# Design review: a minibinder against an EKC/KEOPS complex subunit

The target was a subunit of the EKC/KEOPS complex from Mucoromycota, or possibly one domain of that subunit.

Target sequence: MDKTITLEIPLPNERLATIAARVIEVDKELKADQVKRTIAAEGNILKVRFDCYTTKMLRVSVNSFLEYLTMVTRTMEAFQ

The starting design was a helical minibinder of 68 residues: EDVFEVFSKMKEKMKKLIKGGNVTEEDVFEMMKEMKEEYSDSVPSDVLLEVFLIFLKYFRRYLRRRRQ

The two are predicted to dock like this:
Amino acid sequence: MDKTITLEIPLPNERLATIAARVIEVDKELKADQVKRTIAAEGNILKVRFDCYTTKMLRVSVNSFLEYLTMVTRTMEAFQ
Amino acid sequence: EDVFEVFSKMKEKMKKLIKGGNVTEEDVFEMMKEMKEEYSDSVPSDVLLEVFLIFLKYFRRYLRRRRQ
């Protein structure tokens, strides 16, 4: 897999970044033989890396993640 | 156990919303507010948040199917 992108997303605090990483880490809907996703919380930063075989798979995976992330951050606002 | 109960309740509420047709993001966020108020005294805040985030993954799948 030679198509790679890394995202660093600042979240409101370390606790929320840890929760997001844990929930996303358990994502069983990824096709691991086509897309590799690595996720970790470092402080308040959510670090996500995608490794794919094609640029199209990379674009689809990142766009899907960002769409989900938008809903995640809105939900987190309700718990502040 | 409490996680399982919240999941089951959210699935039930989502089924009712889908039966009514045309579920939006606003409908889901309103449902989450109601669930938060209902369970806030019996379920830790972090647990509830995790359940809601997992549920959002399923709702996102529903939105994609409807757009097709």

The site on the target was mostly helical. I19, V23, Y68, M71, V72, T75 and F79 formed a largely nonpolar surface, accompanied by the charged R15, R22 and R74. The binder met it with helices 2 and 3.

Each step tested a swap on the incumbent, the best design up to that point. All structures and effects on binding described here came from computation, and none was measured in an experiment.

## Step 1: M to A at position 31

Binder M31, in helix 2, had no consistent contact with the target. With alanine in its place, predicted affinity fell, and the starting design remained the incumbent.

A31 made no steady contact either, although binder R64 gained a salt bridge to target E29. The contacts did not explain the loss, but methionine may have supported the binder's own fold.

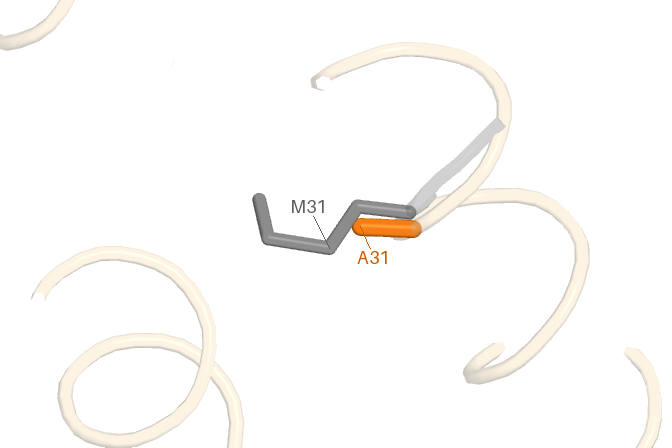
M to A at position 31, with the old side chain in gray and the new in orange; target residues, blue in close-ups, are too distant to appear. In every panel, a dashed line is a polar contact in that particular model; some don't hold up in repeat predictions, and the text doesn't count them.

## Step 2: L to R at position 56

In helix 3, binder L56 rested against target Y68 and M71. Arginine made the modelled interaction far weaker and was discarded.

The variant could not be placed reliably on the target. A long, charged side chain probably could not be accommodated on this nonpolar patch.

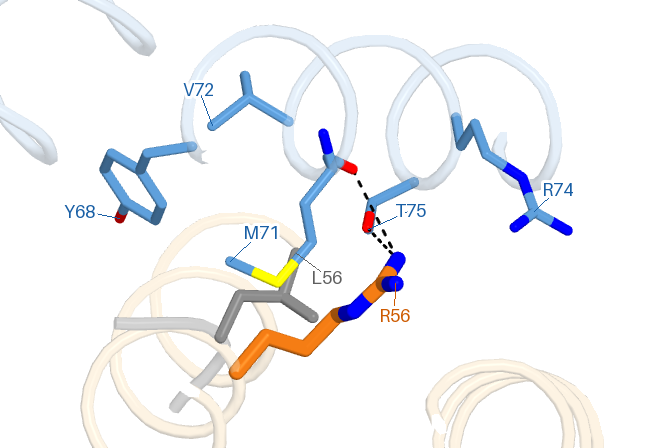
L to R at position 56, shown with target Y68, M71, V72, R74 and T75.

## Step 3: E to I at position 50

Binder E50, in helix 3, formed a salt bridge with target R22 and lay against target V23. The swap to isoleucine was predicted to boost binding, and this variant became the incumbent.

I50 kept the contact with V23 and gave up the salt bridge. A nonpolar neighbor likely suited the valine better, while an ion pair near solvent may have contributed little.

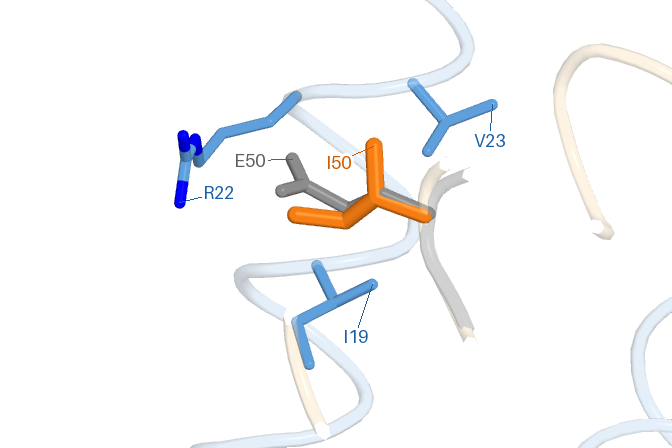
E to I at position 50, beside target I19, R22 and V23.

## Step 4: L to F at position 48

Binder L48, also in helix 3, leaned on target F79. Predicted binding was much weaker with phenylalanine, so the leucine stayed.

No dependable bound arrangement emerged. Aromatic rings can pair well, but this position may have lacked room for a larger, more rigid side chain.

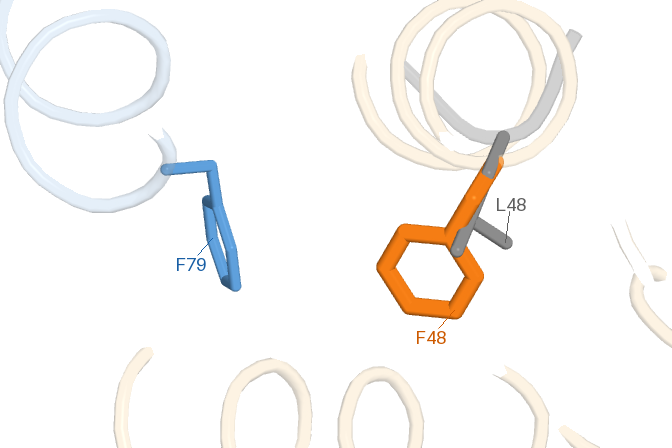
L to F at position 48, next to target F79.

## Step 5: R to Q at position 61

Binder R61 sat in helix 3 without a steady partner on the target. Glutamine left predicted affinity about the same, and the swap was not carried forward.

Q61 only grazed target E29, which suggested that this position contributed little in that design.

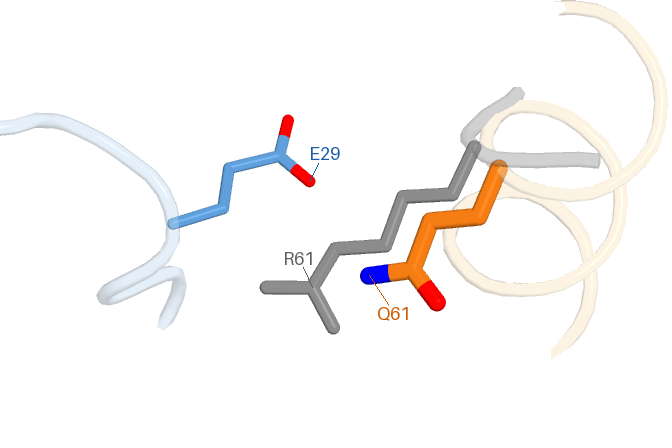
R to Q at position 61, near target E29.

## Step 6: L to S at position 56

This swap put a small, polar side chain in place of binder L56, which touched target Y68 and M71. Predicted affinity fell sharply, and the incumbent stood.

The model gave no trustworthy placement for the variant. Serine probably left the nonpolar patch poorly covered and introduced a hydroxyl group that was costly to bury.

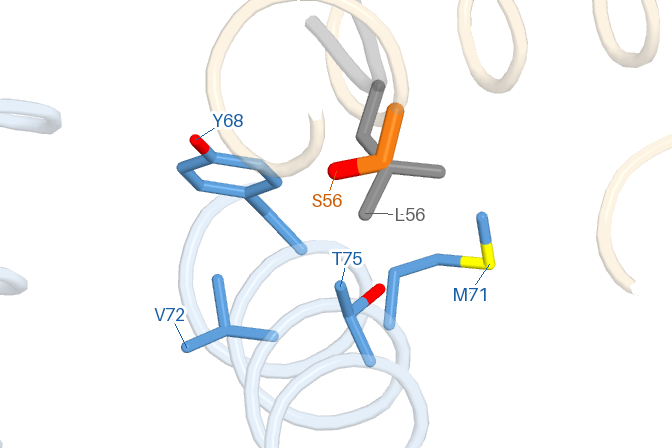
L to S at position 56, with target Y68, M71, V72 and T75.

## Step 7: F to W at position 59

In the incumbent, F59 of binder helix 3 lay against target M71. Tryptophan was predicted to diminish binding greatly and was rejected.

W59 had no lasting contact with the target. Binder I50 also lost target V23, while binder R64 gained a salt bridge to target E67. The larger ring may have failed to fit and shifted the helix.

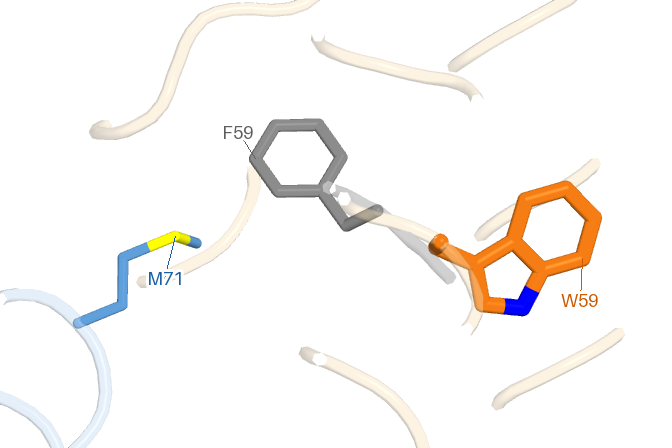
F to W at position 59, alongside target M71.

## Step 8: L to I at position 56

Binder L56, the neighbor of target Y68 and M71, was exchanged for its isomer. The modelled interaction got weaker, and leucine was retained.

I56 kept those partners and also reached target T75. The penalty was smaller than for arginine or serine, consistent with a need for nonpolar bulk. Shape apparently mattered too, since isoleucine branches closer to the backbone and may have sat less comfortably in the helix.

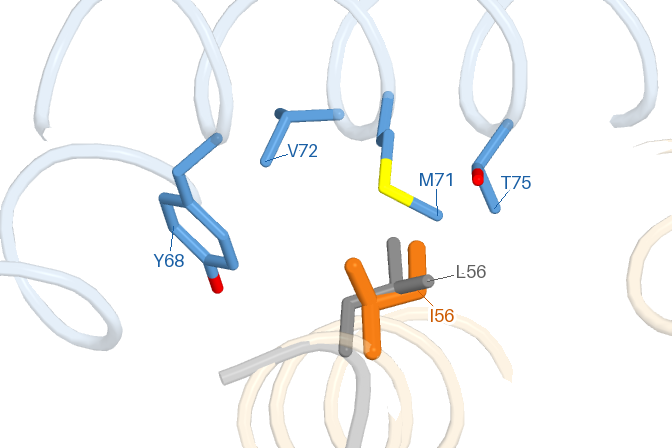
L to I at position 56, among target Y68, M71, V72 and T75.

## Step 9: K to R at position 57

In the incumbent, K57 of binder helix 3 touched target D27 and Y68 and formed a salt bridge with the aspartate. Predicted binding was weaker with arginine, and the swap was dropped.

R57 still touched both residues but made no salt bridge, while binder E25 gained one with target R74. Arginine's broad, charged head may have fitted poorly beside the tyrosine ring.

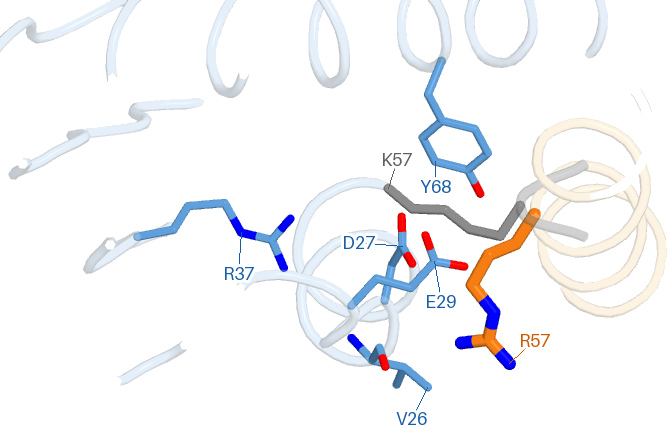
K to R at position 57, with target V26, D27, E29, R37 and Y68.

## Step 10: L to Y at position 48

Tyrosine replaced binder L48, which was in contact with target F79. The modelled interaction became much weaker, leaving the incumbent in place.

As with phenylalanine, the bound position was too uncertain to interpret. The shared result pointed to ring bulk as a likelier cause than tyrosine's hydroxyl group.

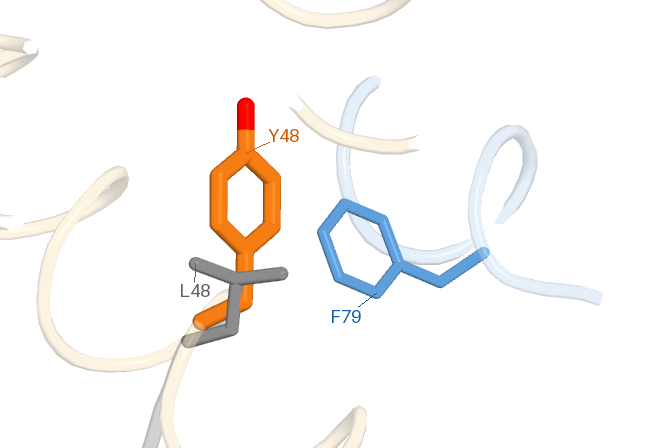
L to Y at position 48, beside target F79.

## Step 11: L to A at position 56

This swap trimmed binder L56, which met target Y68 and M71, to a methyl side chain. Predicted affinity fell steeply, and the variant was set aside.

A56 retained only M71. Binder F52 lost its contact with target T75, although binder E25 gained a salt bridge to target R74. Alanine favors helices, so missing nonpolar volume was the more plausible cause.

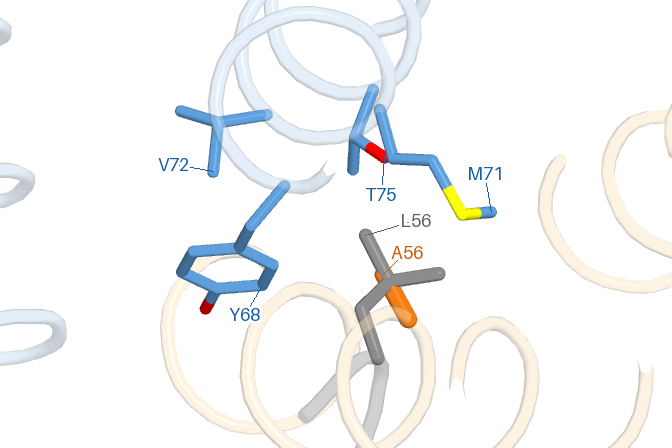
L to A at position 56, shown with target Y68, M71, V72 and T75.

## Step 12: S to I at position 45

Binder S45, near the start of helix 3, only brushed target R15 and F79. Isoleucine made predicted binding far weaker and was not kept.

I45 settled against F79 and binder E25 paired with target R74, but binder F52 lost target T75. The added bulk may have disturbed how the helix sat, or serine may have better suited its first turn.

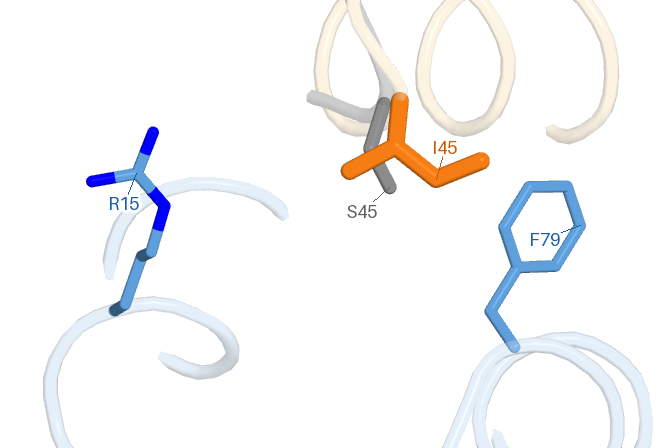
S to I at position 45, near target R15 and F79.

## Step 13: K to L at position 57

Leucine replaced binder K57, which lay against target Y68 and D27 and was salt-bridged to the latter. Predicted affinity rose, and the variant, carrying both I50 and L57, became the incumbent.

L57 touched the same residues without the salt bridge. Binder I54 took over from I50 against target V23, and binder E25 gained a salt bridge to target R74. That pairing had also appeared in rejected variants, so it was unlikely to explain the gain alone. A compact nonpolar side chain probably suited the tyrosine ring better than lysine or arginine did.

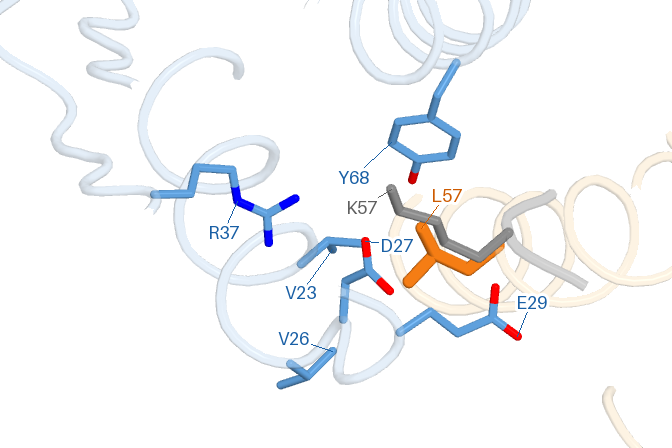
K to L at position 57, with target V23, V26, D27, E29, R37 and Y68.

## Step 14: K to S at position 11

Binder K11 lay in helix 1 and had no regular contact with the target. Predicted binding was essentially unchanged with serine, and the incumbent kept its lysine.

S11 also stayed clear of the target, so distance from the interface probably accounted for the tolerance.

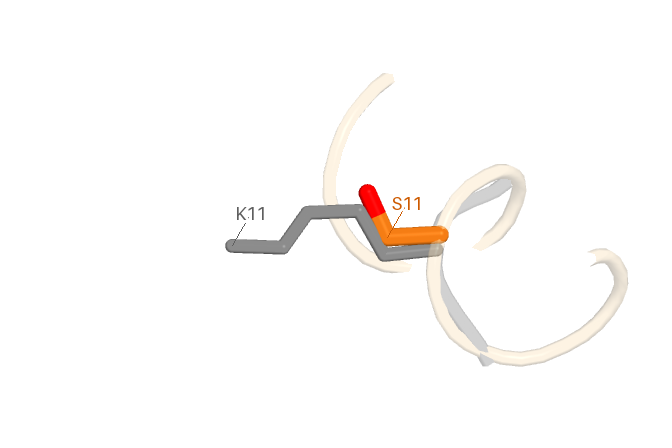
K to S at position 11, with no target residue close enough to be drawn.

## Step 15: F to H at position 55

Binder F55 belonged to helix 3 but made no sustained contact with the target. With histidine, the modelled interaction held at about the same strength, and the swap was not adopted.

H55 found no steady partner either. The side chain presumably pointed away from the binding face, where a more polar ring made little difference.

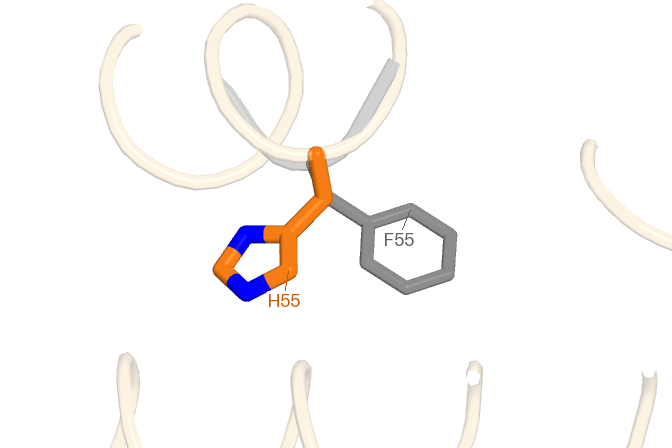
F to H at position 55, with no target residue in range.

## Step 16: L to A at position 56

Alanine again replaced binder L56, which still touched target Y68 and M71 and now had L57 as its neighbor in the helix. The swap was predicted to diminish binding severely and was discarded.

This time A56 kept both partners. Binder S45 gained contact with target F79 and binder L49 with target T75, while binder I54 lost target V23. The helix may have resettled around the smaller side chain without recovering the close fit that leucine provided.

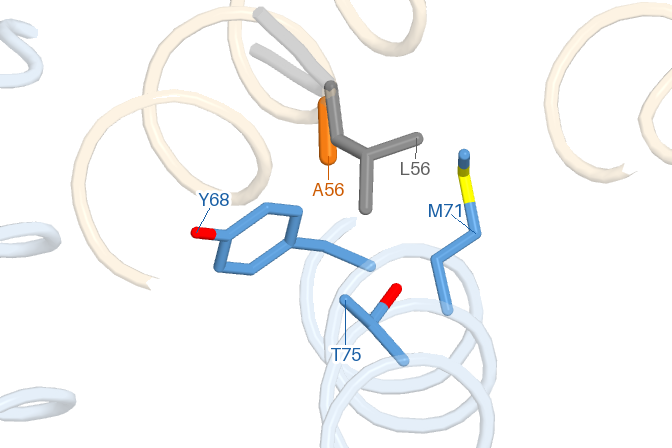
L to A at position 56, beside target Y68, M71 and T75.

## Step 17: F to V at position 52

Binder F52, in helix 3, spanned target T75 and F79. Predicted affinity fell a long way with valine, and the incumbent was retained.

V52 reached only F79. Binder E25 lost its salt bridge to target R74, while binder R60 gained a hydrogen bond to target S64. Valine was probably too short to cover the surface that the ring had occupied.

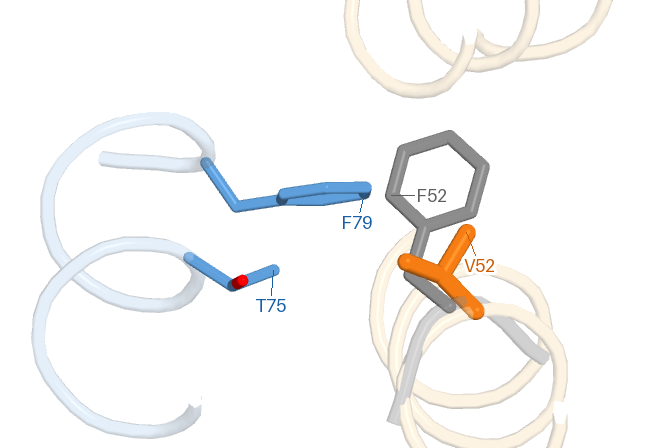
F to V at position 52, next to target T75 and F79.

## The final design

The best design overall came from step 13: EDVFEVFSKMKEKMKKLIKGGNVTEEDVFEMMKEMKEEYSDSVPSDVLLIVFLIFLLYFRRYLRRRRQ

It carried E to I at position 50 and K to L at position 57. Its predicted binding was far stronger than that of the starting design, and its interface was modelled with confidence.

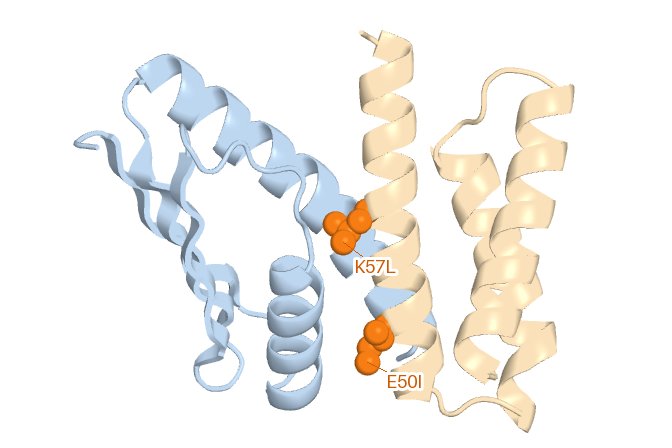
The whole final complex, with the target in pale blue, the binder in pale orange and the changed binder side chains, I50 and L57, as orange spheres.

## What the predictions favored for this target

The predictions favored a closely fitted nonpolar face on binder helix 3. Position 56 needed leucine against target Y68 and M71, as even isoleucine lowered predicted affinity. Leucine was preferred at position 48 against target F79, and phenylalanine both at position 52 against target T75 and F79 and at position 59 against target M71. Binder F29, L49 and L53 also covered the nonpolar surface but were never varied.

At binder positions 50 and 57, isoleucine and leucine were favored over the original charged residues, even at the cost of salt bridges. Other ion pairs were present in the final model: binder E25 and E26 with target R74, binder D46 with target R15, and arginines late in helix 3 with target D27, E29 and E67. Their individual value was not established.

The predictions argued against shrinking binder positions 52 or 56, placing polar or charged groups at 56, and trimming M31 to alanine despite its lack of steady target contact. They also disfavored extra bulk in the form of isoleucine at 45, aromatic rings at 48 or tryptophan at 59. Nonpolar side chains appeared to help only where their size and shape matched the space available.